Q: The target is the sulfate transporter/antisigma-factor antagonist STAS from Magnetobacterium: MLVNMERNKTMHRLTVDGEMTIVNAVELKKVFVDSLEGCSEVEVDLSRVSEFDSAGFQLLLALKLATQKQNKGFRVTAHSPSTTQALKLYNMKGEF

The starting nanobody, numbered sequentially along its chain: EVQLVESGGGLVQAGGSLRLSCVASGIILSANLIAWYRQPPGNERDWVATIVDGEPLDADSVKGRFTVSRDNAKNTLYLQMNSLEPEDTATYYCWDFNRKIWGQGTLVTVSS

A model of the two together, with the target as the first chain:
Amino acid sequence: MLVNMERNKTMHRLTVDGEMTIVNAVELKKVFVDSLEGCSEVEVDLSRVSEFDSAGFQLLLALKLATQKQNKGFRVTAHSPSTTQALKLYNMKGEF
Amino acid sequence: EVQLVESGGGLVQAGGSLRLSCVASGIILSANLIAWYRQPPGNERDWVATIVDGEPLDADSVKGRFTVSRDNAKNTLYLQMNSLEPEDTATYYCWDFNRKIWGQGTLVTVSS
Repeated sequence: MLVNMERNKTMHRLTVDGEMTIVNAVELKKVFVDSLEGCSEVEVDLSRVSEFDSAGFQLLLALKLATQKQNKGFRVTAHSPSTTQALKLYNMKGEF
Repeated sequence: EVQLVESGGGLVQAGGSLRLSCVASGIILSANLIAWYRQPPGNERDWVATIVDGEPLDADSVKGRFTVSRDNAKNTLYLQMNSLEPEDTATYYCWDFNRKIWGQGTLVTVSS
């Protein structure tokens, strides 16, 4: 699992390549928390996510919550087949 | 066996309040990702609110009016609904993301 962060002025863009699952949750959480420093907006690109379970989903929710508490923008810019399928199952496509 | 049982629904006037409960058995609520959903008549089930890392997160459609909370000693998830409007009329459900199970639901009807 690899997460790339690009900084574009006050916006941080995260690209997740690989699995967003219980196996990688601790590492991914650390990267997500670090991404909030020094920005007013966070964008997440999930297009390269190969596997996505409820632990990965919980991390995405936690990031959304953290941005709201800090009055920062948040959006998901792209999805993979795995994240699309999960959000459809959860009836949450409109929230990400 | 794992069960989620919702209660507290009923008929309420617009502008009123209700508190819903979701009692879990067979699982520990704080160890699972549990959310409130609602199904308006003739529509799909939509997410309403979830606790994430001990903090409430609500959907934009109910922002600031509904508050989710949890009582770990009672293994119960709550939904405090304030400033209710007729558009909030729905059957309200608990959903466990980990086990992919629904409760049976509790009906909320908001009259004008």

A: All structures and outcomes here come from prediction, not laboratory measurement.

Q: What does the binder's CDR2 mutation L57E do in the first trial?

A: The design ranks far lower. The leucine rests against L61 and L65 on a target helix, and with glutamate the complex has no reliable placement. A charge probably suits this greasy surface poorly.

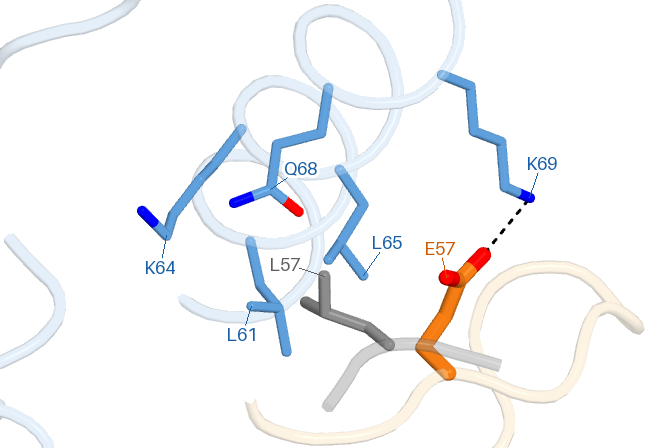
L57E near target L61, K64 and L65, with the old side chain gray, the new one orange and target residues blue. These views use one predicted model apiece and draw its polar contacts as dashes; some don't hold up in repeat predictions, and the text doesn't count them.

Q: And P56V, next door?

A: The ranking hardly moves. Proline and valine both just graze target L65. Binder E55 gains packing against target K69 while binder L57 loses target L61, and the starting sequence remains the working design.

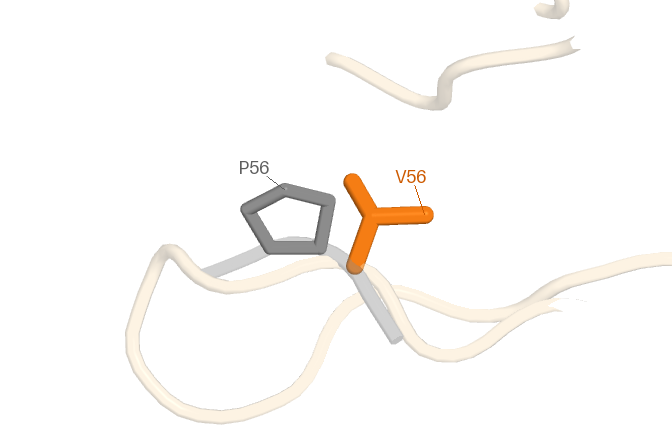
P56V, with no target residue near enough to draw.

Q: What about P56G/F97G?

A: The modelled interaction gets much weaker, leaving no dependable structure. Binder F97, in CDR3, nestles against target F57, Y90 and M92, and glycine removes that ring entirely. This seems the likelier cause, though glycine at 56 may also loosen CDR2.

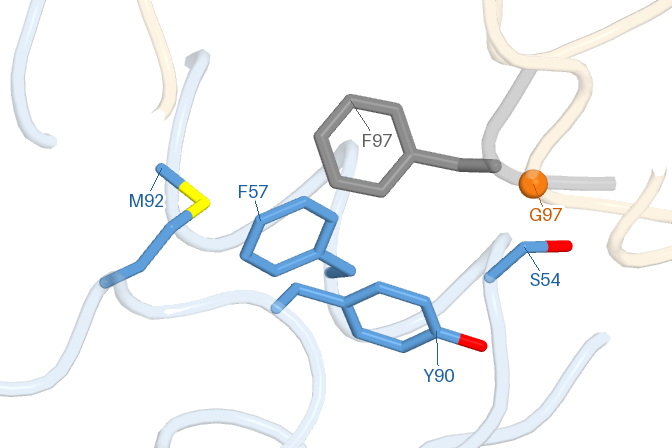
F97G beside target F57, Y90 and M92.

Q: How does E55R/L57F fare?

A: It ranks far lower, and its placement is uncertain. Binder E55 lies against target L65 and forms a salt bridge with K69, which arginine would be expected to repel. The bulkier ring at 57 may contribute too.

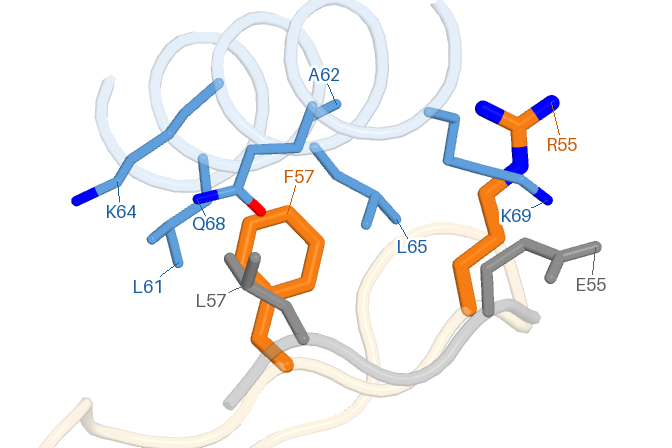
E55R/L57F near target L61, L65 and K69.

Q: And with lysine, as E55K/L57F?

A: Again the modelled interaction is much weaker, with no trustworthy arrangement. Lysine also puts a positive charge where glutamate pairs with target K69, but both trials include L57F, so neither isolates the charge reversal.

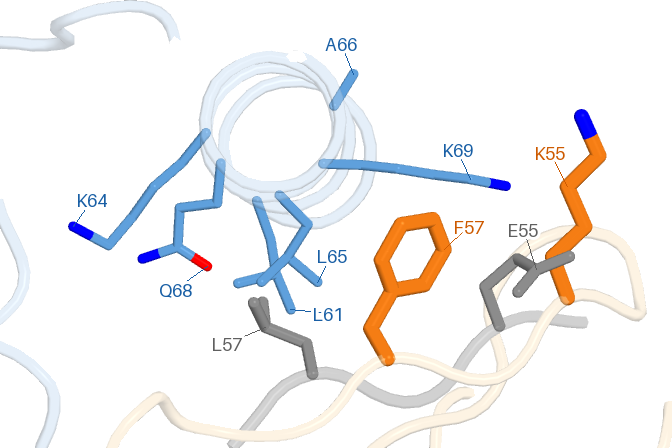
E55K/L57F near target L61, L65 and K69.

Q: What happens in CDR1 with L33N/I34V?

A: The ranking falls sharply, and the prediction cannot settle on a complex. Binder L33 sits against target F57, Q58 and L61, a largely nonpolar patch that asparagine probably covers badly. Binder I34 has no steady target contact, though changing it could affect the loop's support.

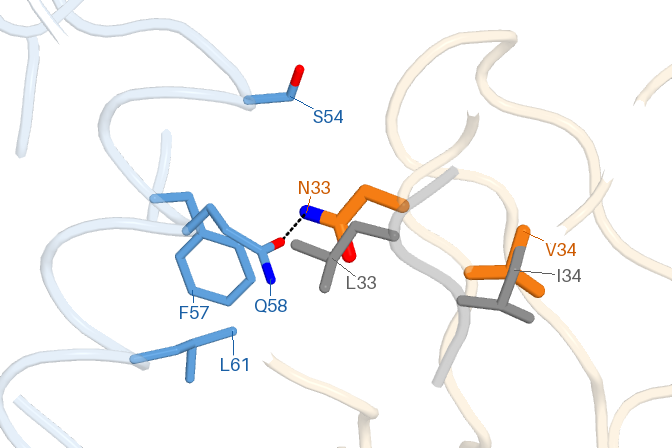
L33N/I34V near target F57, Q58 and L61.

Q: What does D53L do in CDR2?

A: It ranks lower. The aspartate only skims target K29, Q58 and A62, whereas leucine settles against A62. That added packing may not repay the loss of a negative charge near K29.

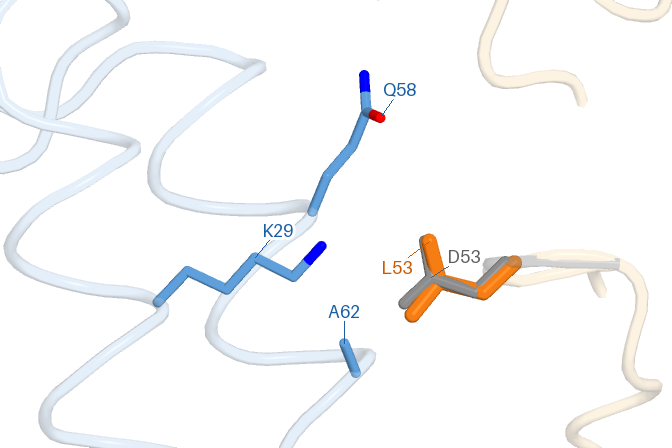
D53L beside target K29, Q58 and A62.

Q: And T50M, also in CDR2?

A: The modelled interaction gets weaker. Threonine scarcely reaches target L61, while methionine contacts both L61 and M92. However, binder L57 loses its contact with L61, so the longer side chain may be displacing a neighbor.

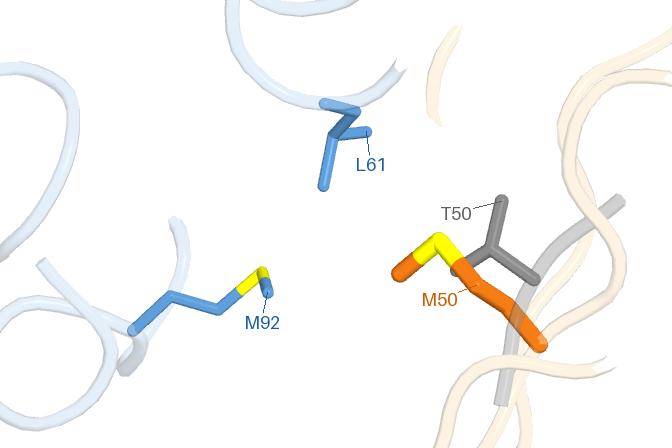
T50M beside target L61 and M92.

Q: What comes of L33Y?

A: This variant ranks far lower and cannot be placed with confidence. Tyrosine is probably too bulky or rigid for the space leucine fills against target F57, Q58 and L61.

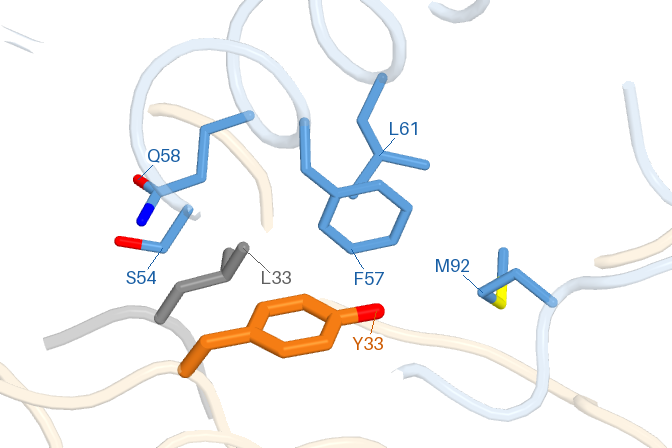
L33Y near target F57, Q58 and L61.

Q: How about L57V/N98S?

A: A lower ranking results. Valine keeps target L65 but loses L61. In CDR3, binder N98 hydrogen-bonds to target S54, which serine only brushes. Either loss could be responsible.

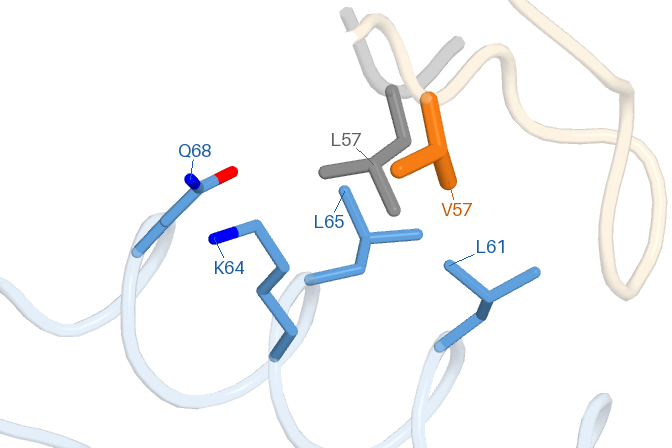
L57V near target L61, K64 and L65.

Q: And L33M/L57A?

A: The modelled interaction is essentially unchanged, so the working design stays. Methionine holds target F57 and Q58, and alanine holds L65, but both lose L61. A new salt bridge from binder D53 to target K29 may compensate. Leucine is evidently not indispensable at either position.

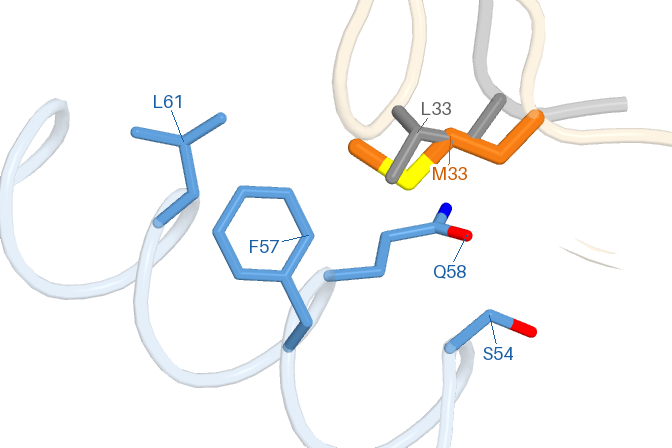
L33M near target F57, Q58 and L61.

Q: What does P56M do?

A: It ranks higher and becomes the working design. Methionine, like proline, only grazes target L65, while binder L57 gains target K64 and loses L61. The loop may be settling differently, but these contacts do not clearly explain the gain.

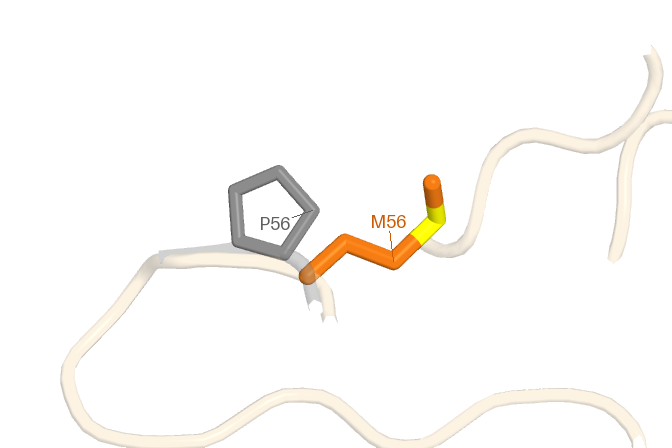
P56M, with no target residue near enough to draw.

Q: On that background, what about L57F alone?

A: The modelled interaction weakens. Where leucine leans on target K64, phenylalanine spreads across L61, K64, L65 and Q68. Meanwhile binder L33 loses target L61, and binder V52 loses target A62. The ring seems to gain its contacts at its neighbors' expense.

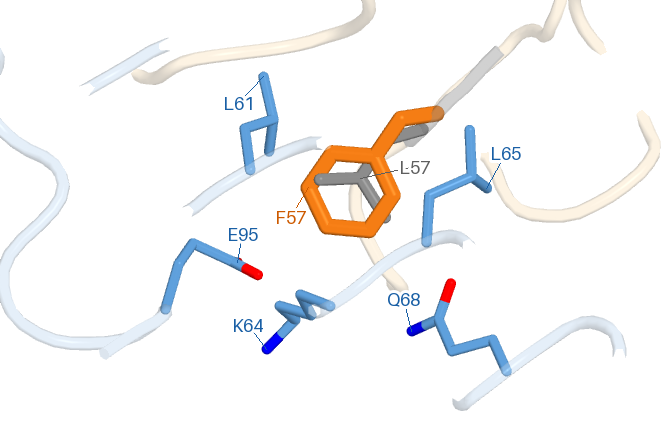
L57F near target L61, K64, L65 and Q68.

Q: And E55R/L57F, now with M56 present?

A: It ranks far below the working design, with no reliable placement. The drop exceeds that of L57F alone, suggesting a further cost from replacing E55, which lies along target L65 and K69 and pairs with the lysine's charge.

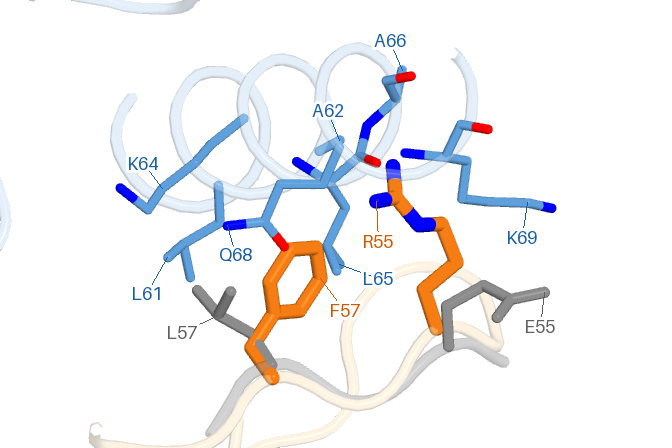
E55R/L57F laid onto the earlier design's pose, near target L61, L65 and K69.

Q: What happens with T50M/A59Q?

A: The modelled interaction gets stronger, and both mutations join the working design. Methionine reaches target M92, where threonine only skimmed L61. Glutamine lightly touches target E95, whereas alanine had no steady contact. Binder W47, in the framework, gains a hydrogen bond to E95, although binder L33 and L57 lose target L61 and K64 respectively. T50M alone ranked lower on the starting sequence, so Q59, M56 or both may account for the difference.

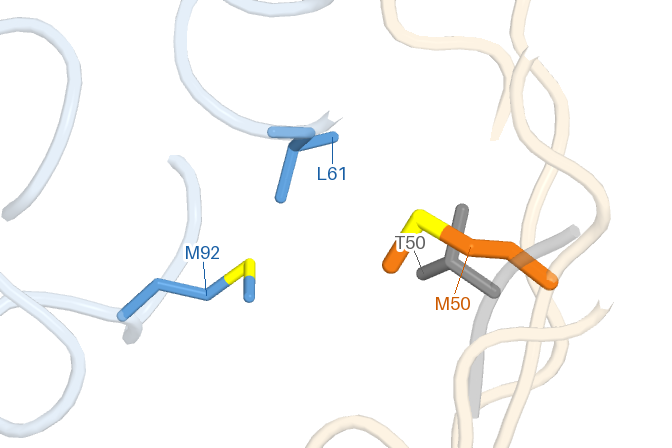
T50M beside target L61 and M92.

Q: What about V52L/N98E?

A: The pair ranks higher and is carried forward. Leucine keeps valine's contacts with target L61 and A62 and adds Q58, while glutamate gives up asparagine's hydrogen bond to target S54. Binder L33 and M50 now both meet target L61, and binder D46 hydrogen-bonds to target N91, though W47 loses its hydrogen bond to E95. Fuller packing around L61 is a plausible reason, but neither mutation is tested alone.

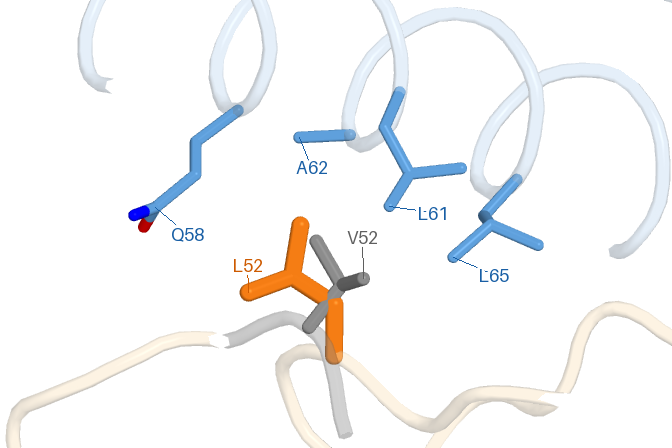
V52L beside target Q58, L61 and A62.

Q: How does W95Y/F97W fare in CDR3?

A: The modelled interaction becomes much weaker, and the arrangement is uncertain. Tryptophan may be too large for the site F97 occupies against target F57, Y90 and M92. Binder W95 only brushes target Y90, but replacing it could disturb the loop.

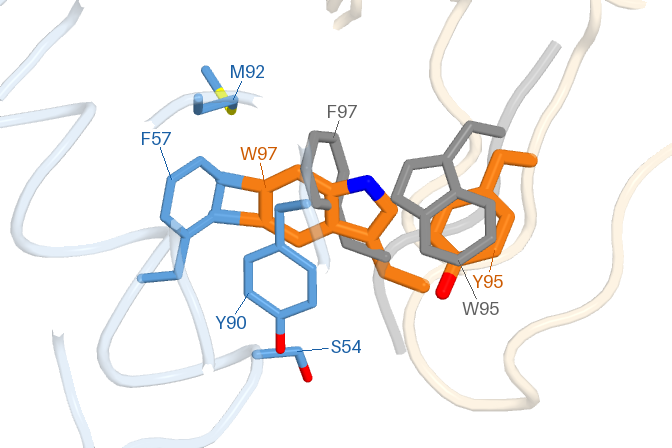
W95Y/F97W near target F57, Y90 and M92.

Q: And L57M/F97N?

A: It ranks far lower, with no dependable complex. Binder L57 lies against target L61, K64 and L65 in the working design, and methionine is a fairly mild substitute. Putting polar asparagine in F97's hydrophobic site looks more damaging, though the effects are not separated.

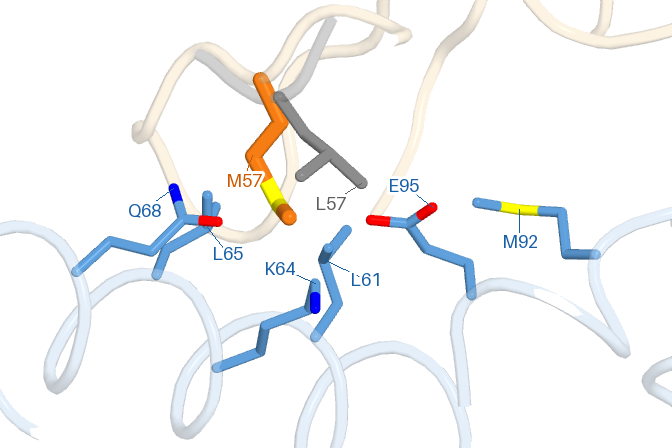
L57M laid onto the earlier design's pose, near target L61, K64 and L65.

Q: What does L33N/M56P do?

A: The ranking drops steeply, and the binder's placement is unclear. Asparagine again replaces the leucine covering target F57, Q58 and L61. Proline undoes an earlier gain at a position that only skims target L65 and Q68, so both may contribute.

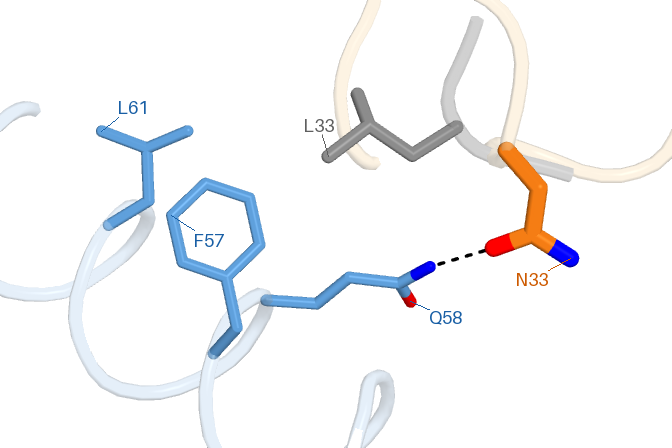
L33N near target F57, Q58 and L61.

Q: Which design ranks highest overall?

A: The one carrying T50M/V52L/P56M/A59Q/N98E, which ranks far above the start and has a confidently predicted interface: EVQLVESGGGLVQAGGSLRLSCVASGIILSANLIAWYRQPPGNERDWVAMILDGEMLDQDSVKGRFTVSRDNAKNTLYLQMNSLEPEDTATYYCWDFERKIWGQGTLVTVSS

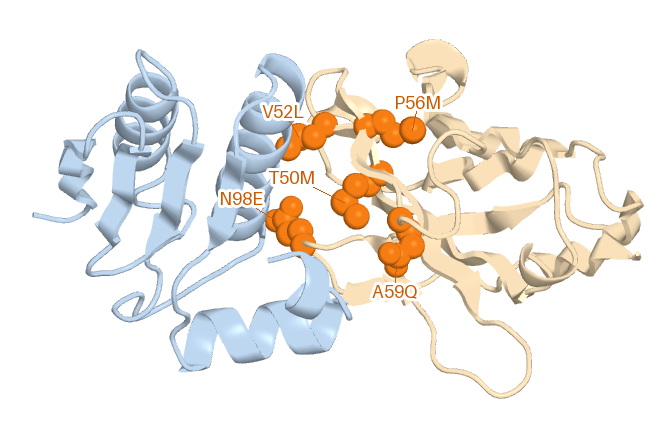
The final complex, with the target pale blue, the binder pale orange and side chains that differ from the start as orange spheres.

Q: What does this target want from a binder?

A: The predictions favor closely fitted hydrophobic side chains over its helices. Binder L33, M50, L52 and L57 gather around target L61, while binder F97 meets target F57, Y90 and M92. Leucine suits 33 and 57, though methionine and alanine, respectively, are tolerated together. An acid at 55 complements target K69. Methionine is favored at 56 despite little direct contact, while M50 and L52 have support only in combination with other mutations.

The binder's framework also contributes, though no trial varies these positions. Y37 hydrogen-bonds to the backbone of target Y90, the R45 backbone and D46 bond to target N91, and W47 rests against target M92 and E95. In CDR3, K100 lies against target L89.

The predictions disfavor tyrosine at 33, glutamate or phenylalanine at 57, and leucine at 53. Paired mutations also argue against asparagine at 33, a positive charge at 55, and glycine, asparagine or tryptophan at 97. Extra contact from one side chain is no guarantee of a higher ranking, especially when its neighbors lose theirs.